A binder to this site on a KfrB domain-containing protein from Pseudomonadota faced a problem of mixed chemistry. Nonpolar side chains lay beside glutamates on the target's strands, while the adjoining loops carried lysines and arginines. Covering nonpolar surface is generally favorable, but taking water from a charged group is costly unless a polar partner replaces it.

Target sequence: MDTKKPPALLKPEGSFKVSVMNHSRQVDQMIRGEWMTLKVLPEAGLPKGIYQLSEAVKPDRTAKLREYDGPVVHADSRNVYQLEGKGIVQHDRAVFRGVEPTVGRRYVIAYALGVGEVKGQREAAPTKQHNAHKTRGTSLD

Starting nanobody (VHH) sequence: QVQLVETGGGLVQPGGSLRLSCTASGFTFPMYLRTWYRQAPGKQRELVAVIHLLTGAINYTDSVRGRFTISRDNTKNMVYLQMNSLKPEDTAVYYCNVYGSSSWGQGTQVTVSS

Computed backbone of the complex, before any changes:
């Protein structure tokens, strides 16, 4: 009778996670020791997996230049969470001023001497929608 | 496509001042970060100062903080670098850039020498 599984290490109260599976994205919050599902949303092309937003790190603003490249996994009124490499980076929502963050879309977010800006979006490979021989209203012809 | 022109460099005594100017054109969408870099002979180009034209955020590398001031004139679409208390180690070619652009101007030479 020694086969008790230890409980998984619980996250602090109010922590969020995003689970991408089965063509959906589930947003959960830790409420009184249990993961409570708040929303079920489209997966938005995100890699399958569990994204613990409480494990996100803030961008390194001490470097002279630093770029973060990856898809946005979640956004709220204060923060935008971006996958970057194996981790999650938590950007201040203000960095997106003038650009509404789209979950699933890849962004390049840059900090120059700690001053942040969204440089642009990285769509699917440039050749998907771009045909050199169809650049001038070809779809209307 | 972004075109960058730097002016205002010259020869100056230690302790002197210069004001560099930058024009940038050829934008097809808003890019708000404006930067100054410098490159001394035999060294890598280094970021010196940054301004965000929308939020007003400004920062500098430690070696110039308190001596250099980045600014913009909105009516002339110009970015400036006021350089005071110049030292021989500030000798370099100075470049402005629109952060995220791969285009560079020819730069402007600043020489601080007695």
């Amino acid at each position: 009778m020694d086969t008790k599984k230890p409980p998984a290490l619980l996250k602090p109260e109010g922590s969020f996670k995003v689970s991408v599976m089965n063509h959906s994205r589930q947003v959960d919050q830790m409420i009184r020791g249990e993961w409570m599902t708040l929303k079920v949303l489209p997966e938005a092309g995100l890699p399958k997996g569990i994204y613990q937003l409480s494990e996100a790190v803030k961008p390194d603003r001490t470097a002279k230049l630093r770029e973060y490249d990856g898809p946005v996994v979640h956004a709220d009124s204060r923060n935008v969470y971006q996958l970057e490499g194996k981790g999650i980076v938590q950007h201040d929502r203000a960095v997106f001023r003038g650009v509404e963050p789209t979950v699933g879309r890849r962004y390049v977010i840059a900090y120059a001497l700690g001053v942040g800006e969204v440089k642009g979006q990285r769509e699917a490979a440039p050749t998907k929608q771009h045909n050199a021989h169809k650049t001038r209203g070809t779809s209307l012809d | 496509q972004v075109q960058l022109v730097e002016t205002g460099g010259g020869l100056v005594q230690p302790g002197g001042s210069l004001r560099l100017s930058c024009t940038a054109s050829g934008f097809t969408f808003p890019m708000y970060l404006r930067t100054w870099y410098r490159q001394a002979p035999g060294k890598q180009r280094e970021l010196v100062a940054v301004i965000h034209l929308l939020t007003g955020a400004i920062n500098y590398t430690d070696s110039v903080r308190g001596r250099f001031t980045i600014s913009r004139d909105n009516t002339k679409n110009m970015v400036y670098l006021q350089m005071n208390s110049l030292k021989p180690e500030d000798t370099a070619v100075y470049y402005c850039n629109v952060y995220g652009s791969s285009s560079w101007g020819q730069g402007t030479q600043v020489t601080v020498s007695s």

All structures and effects on binding came from computation, not experiment. Numbering ran sequentially along each chain, and residues belong to the binder unless assigned to the target. Each round made replacements in the baseline, the best design up to that point. The first baseline was the starting nanobody, which could not be placed reliably on the target.

## Round 1: M31S

M31S shortened a CDR1 methionine whose contacts were unknown, given the uncertain starting pose. The variant scored far above the start and became the baseline. It took up a defined pose, with S31 hydrogen-bonded to target E117. A small hydroxyl probably suited this carboxylate better than a long, nonpolar chain did.

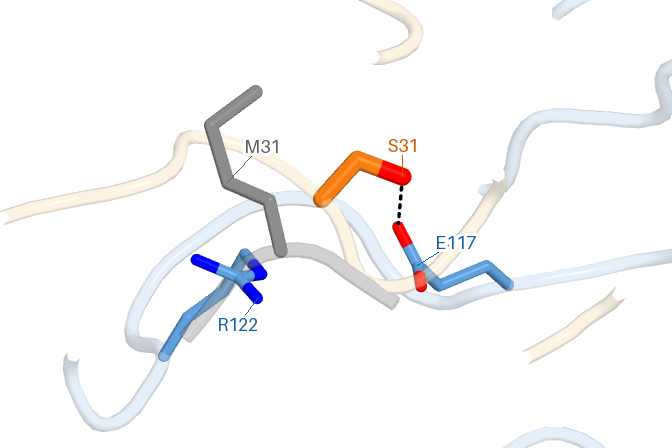
M31S near target E117 and R122, with the old binder laid onto the new pose, the old side chain gray, the new one orange and target residues blue. Throughout, dashed lines are the polar contacts of just the one model drawn; some don't hold up in repeat predictions, and the text doesn't count them.

## Round 2: Y32I

The neighboring Y32, whose backbone hydrogen-bonded to target E117, became isoleucine. This was predicted to impair binding severely, and no dependable pose remained. Although the bond belonged to the main chain, a β-branched residue may have disfavored the loop shape that presented it.

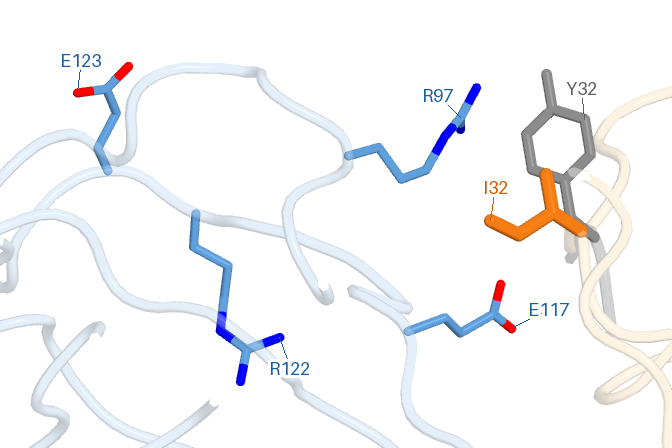
Y32I beside target R97, E117, R122 and E123.

## Round 3: Y32Q/L33Y

Y32Q/L33Y altered the same tyrosine along with L33, which rested against target V115 and E117. By the score, the pair was far inferior to the baseline. The binder's placement became uncertain, perhaps through loss of the ring at 32, crowding at 33, or both.

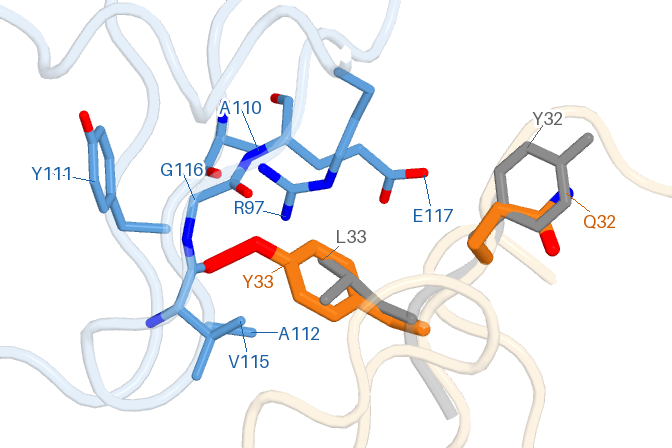
Y32Q/L33Y with target residues including A112, V115 and E117.

## Round 4: S31D

S31D put a carboxylate in place of the serine bonded to target E117. The variant scored about level with the baseline and was not adopted. D31 formed a salt bridge with target K119 but lay near the like charge of target E117, while Y99 gained a backbone hydrogen bond to target K119. Attraction and repulsion plausibly cancelled.

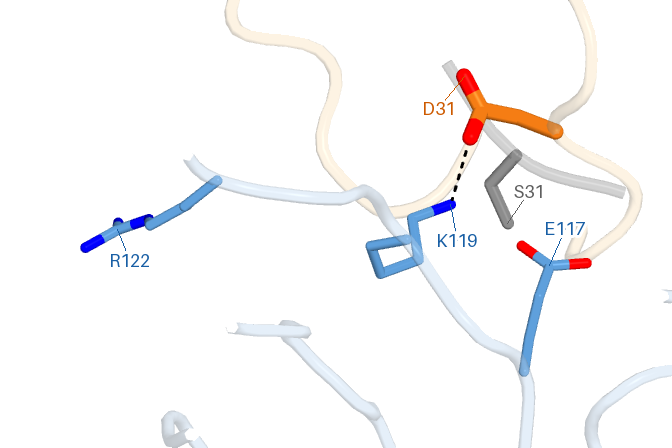
S31D near target E117, K119 and R122.

## Round 5: V50M/Y99H

V50M/Y99H spanned two loops. In CDR2, V50 lay against target A112, L113 and V115; in CDR3, Y99 contacted target L65, A110 and K119 and hydrogen-bonded to target E67. The combination scored far below the baseline and gave no trustworthy pose. Methionine may have been too long, or histidine too short, but the effects could not be separated.

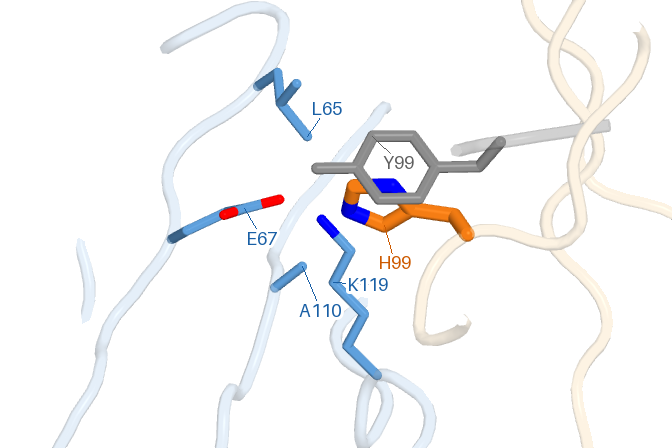
Y99H among target L65, E67, A110 and K119.

## Round 6: T28S/Y99K

T28S/Y99K changed a CDR1 threonine without lasting contacts and the tyrosine bonded to target E67. A large impairment of binding was predicted. S28 stayed free, and A57 settled against target V115. K99 touched target L65 and formed a salt bridge with target E67, but also approached the positive target K119. That repulsion and the missing ring may have outweighed the new ion pair, although T28S was not tested alone.

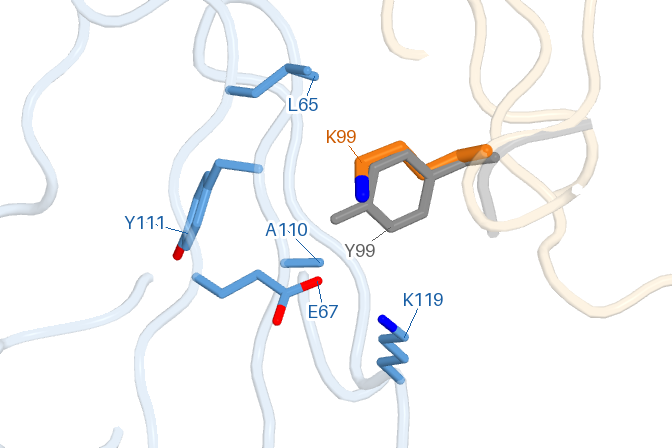
Y99K with target residues including L65, E67 and K119.

## Round 7: Y99T

Y99T exchanged only the tyrosine that spanned target L65, E67, A110 and K119. It proved inferior by the score. T99 merely grazed target A110, E117 and K119, and in a shifted pose L47 met target A112 while H52 lost its hydrogen bond to target E117. Threonine kept a hydroxyl but apparently lacked tyrosine's reach and surface.

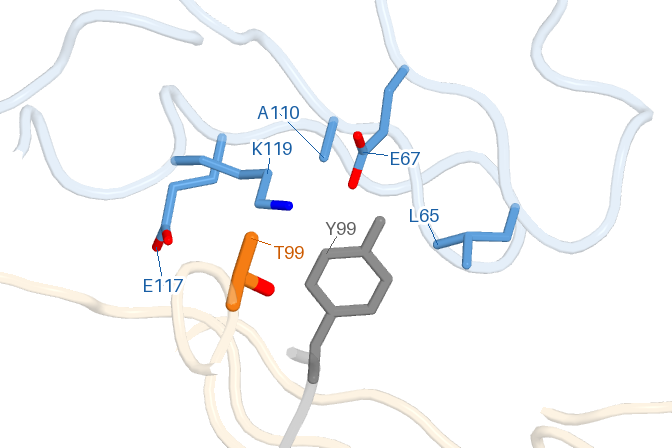
Y99T near target L65, E67, A110, E117 and K119.

## Round 8: L33Q

L33Q introduced an amide where leucine had covered target V115 and E117. The variant scored far below the baseline, and its pose could not be established. The likely cost was placing a polar group against valine and the aliphatic stem of glutamate, surfaces that offer no hydrogen bonds.

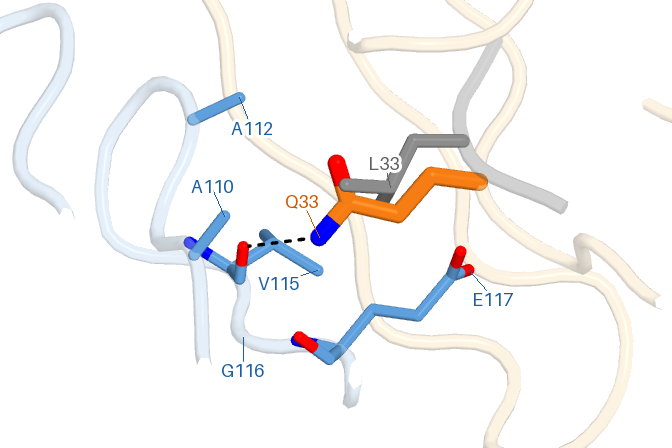
L33Q with target residues including V115, G116 and E117.

## Round 9: F27L/A57W

F27L/A57W replaced a CDR1 residue with no persistent contact and a CDR2 alanine that brushed target V115. Together they were predicted to impair binding. L27 remained unengaged, whereas W57 packed against target V115. The contacts did not explain the decline.

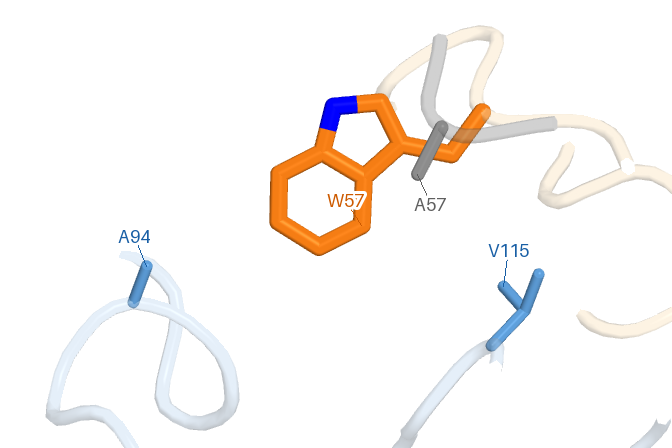
A57W beside target A94 and V115.

## Round 10: Y32W/L54I

Y32W/L54I enlarged the aromatic residue whose backbone bonded to target E117 and changed a CDR2 leucine lying against target R97. This variant scored above the baseline, and both replacements were carried forward. The pose shifted, with I54 still on target R97. W32 kept the backbone bond, packed against target R122 and added a hydrogen bond to the main chain of target Q121. The indole's broad face and NH donor offered a plausible explanation, though I54 may have contributed.

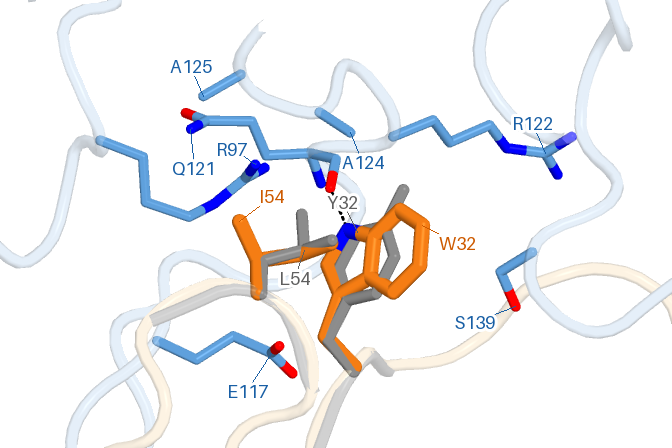
Y32W/L54I near target R97, E117, Q121 and R122, with the old binder laid onto the new pose.

## Round 11: F29E/R34I

In CDR1, F29E/R34I replaced a ring resting on target R122 and an arginine without a regular target partner. The result was inferior by the score. E29 scarcely reached target R122, and I34 made no lasting contact. As the pose moved, H52 met target V115, but L47, T55 and T61 lost their packing on target L65, R97 and L113, respectively. An opposite charge may have been a poor substitute for the ring, or R34 may have supported the loop.

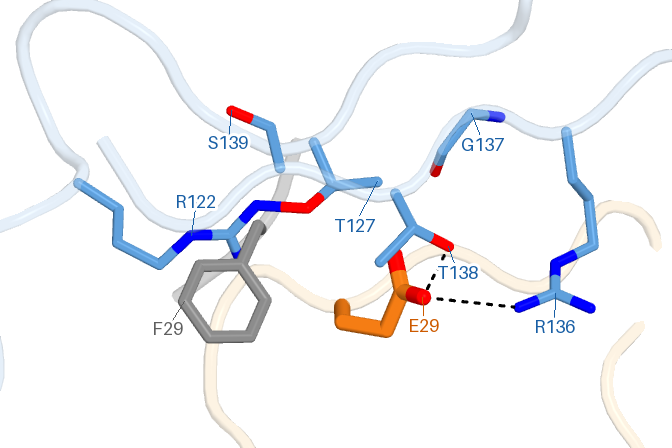
F29E with target residues including R122, the old binder superposed on the new pose.

## Round 12: L53V/A57P

L53V/A57P altered CDR2, where L53 had no stable contact and A57 lightly touched target V115. The pair scored below the baseline. V53 stayed free and P57 packed on target V115 in a shifted pose. As with tryptophan, closer contact at 57 came without an overall gain; larger residues might have disturbed the loop, but neither was tested alone.

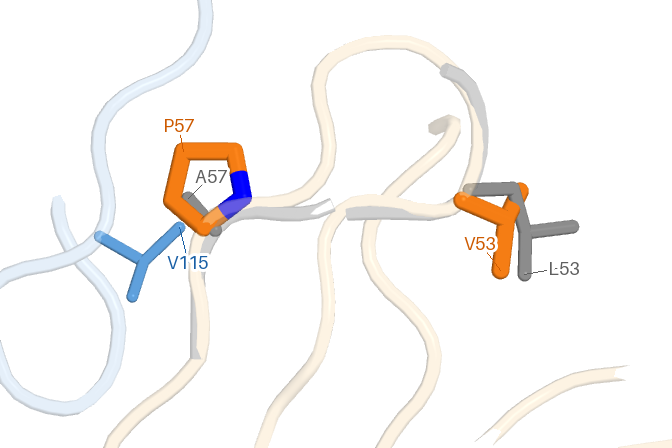
L53V/A57P and target V115, with the old binder laid onto the new pose.

## Round 13: S31D/W32F

S31D/W32F changed the serine bonded to target E117 and the tryptophan engaging target E117, Q121 and R122. Binding was predicted to be impaired. D31 again paired with target K119 close to target E117. F32 kept the backbone bond and packed on target E117, but gave up target Q121 and R122. The pose shifted, parting E46 from target K64 and L47 from target L65. Since S31D had been neutral on an earlier baseline, losing the indole was the likelier cause.

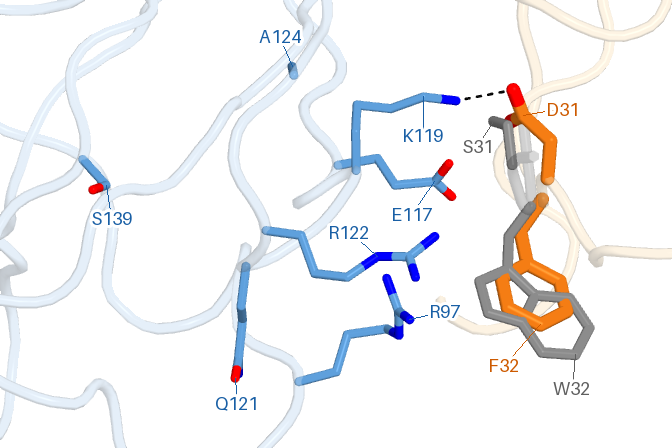
S31D/W32F near target E117, K119, Q121 and R122.

## Round 14: P30V/I58T

P30V/I58T involved peripheral residues, with P30 in CDR1 grazing target E117 and I58 in CDR2 grazing target V115. The variant was superior by the score and became the baseline. V30 and T58 only brushed target G120 and V115, respectively. However, F29 now packed on target G120, and W32 gained a hydrogen bond to the backbone of target R122. Removing proline may have let CDR1 settle closer, although neither replacement was isolated.

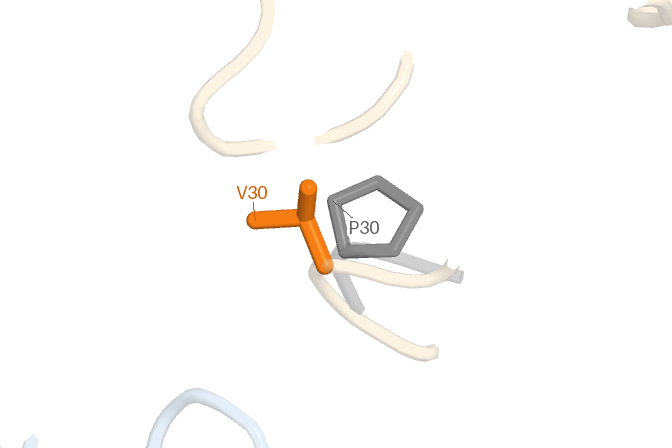
P30V, with no target residue near enough to be drawn.

## Round 15: F29Q/N59M

F29Q/N59M replaced the ring lying along target G120, Q121 and R122, and a CDR2 asparagine that packed on target L113 and bonded to its backbone. The design scored far below the baseline, with no reliable placement. Glutamine lacks an aromatic face and methionine cannot reproduce an amide's hydrogen bonding, so either loss could have mattered.

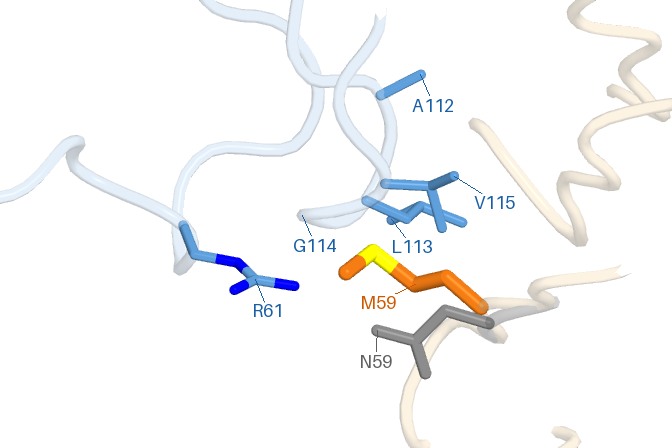
N59M near target A112, L113 and V115, with the variant laid onto the earlier pose.

## Round 16: T58I/Y99H

T58I/Y99H restored isoleucine at the edge of target V115 and replaced the tyrosine contacting target L65, E67, A110 and K119. The combination was predicted to impair binding. I58 remained marginal, while H99 only skimmed target L65, E67, A110 and A112, without the hydrogen bond. H52 also lost its packing on target E117. Histidine's shorter reach was a reasonable explanation, though the reversion might have shared the cost.

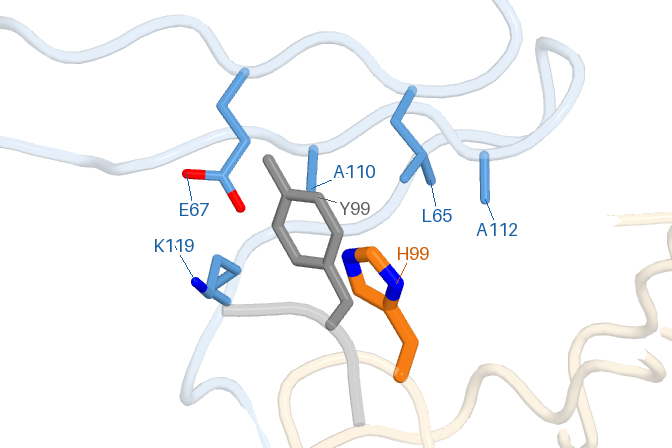
Y99H beside target L65, E67, A110, A112 and K119.

## Round 17: W32L/Y99F

W32L/Y99F exchanged the side chains that hydrogen-bonded to the target's Q121–R122 backbone and to its E67. By the score, this variant was greatly inferior. L32 kept its backbone bond to target E117 but lay against target R97, and F99 packed on target L65 and A112 without bonding to target E67. F29 also lost its packing along target G120 to R122. Nonpolar contact seemed insufficient at one or both replaced positions.

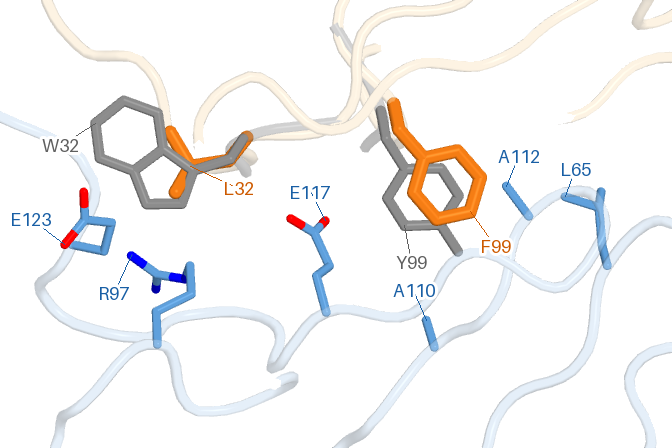
W32L/Y99F near target L65, R97, A112 and E117, with the old binder superposed on the new pose.

## Round 18: I54E/N59I

I54E/N59I changed an isoleucine by then only grazing target R97 and the asparagine bonded to the backbone of target L113. The variant scored far below the baseline and could not be positioned with confidence. Both replacements tried at 59 removed the amide, suggesting that its hydrogen bond mattered, but each came with a second change.

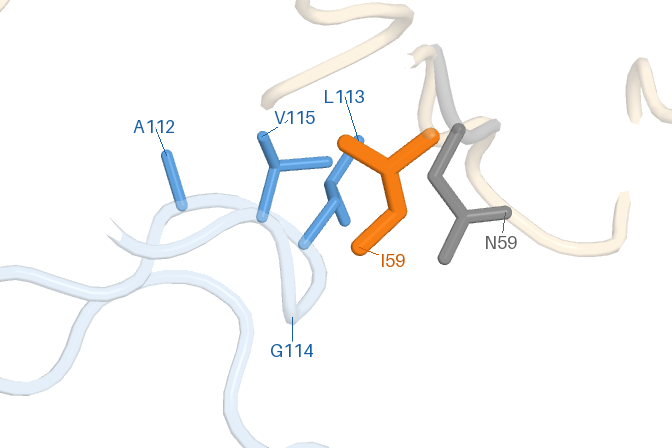
N59I near target A112 to V115, with the variant laid onto the earlier pose.

## What the predictions favored

The best design was that of round 14, carrying P30V/M31S/Y32W/L54I/I58T. It scored far above the start and had a confidently predicted interface.

Final sequence: QVQLVETGGGLVQPGGSLRLSCTASGFTFVSWLRTWYRQAPGKQRELVAVIHLITGATNYTDSVRGRFTISRDNTKNMVYLQMNSLKPEDTAVYYCNVYGSSSWGQGTQVTVSS

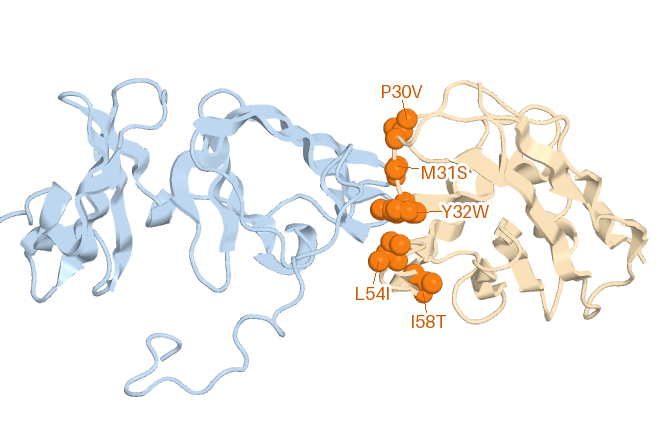
The final complex, with the target pale blue, the binder pale orange and side chains differing from the start as orange spheres.

The predictions favored nonpolar cover over the target's L65, A112, L113 and V115, supplied by L33 and V50 with framework L47 and T61. Polar partners surrounded this patch. Target E117 bonded to the small S31, to H52 and to the backbone of W32, while N59 engaged the main chain of target L113. At the margins, framework E46 paired with target K64, and T55 rested on target R97.

Aromatic residues completed the modelled interface. F29 lay along the target's G120–R122 loop, and positions 32 and 99 did best with large rings that could also donate hydrogen bonds: tryptophan toward that loop's backbone, and tyrosine toward target E67.

Single replacements argued against methionine at 31, isoleucine at 32, glutamine at 33 and threonine at 99. Paired replacements argued, less directly, against losing F29, V50 or N59, or enlarging A57. New salt bridges brought no predicted gain where target glutamates and lysine lay close together, and the best design met those charges with neutral hydrogen-bond donors.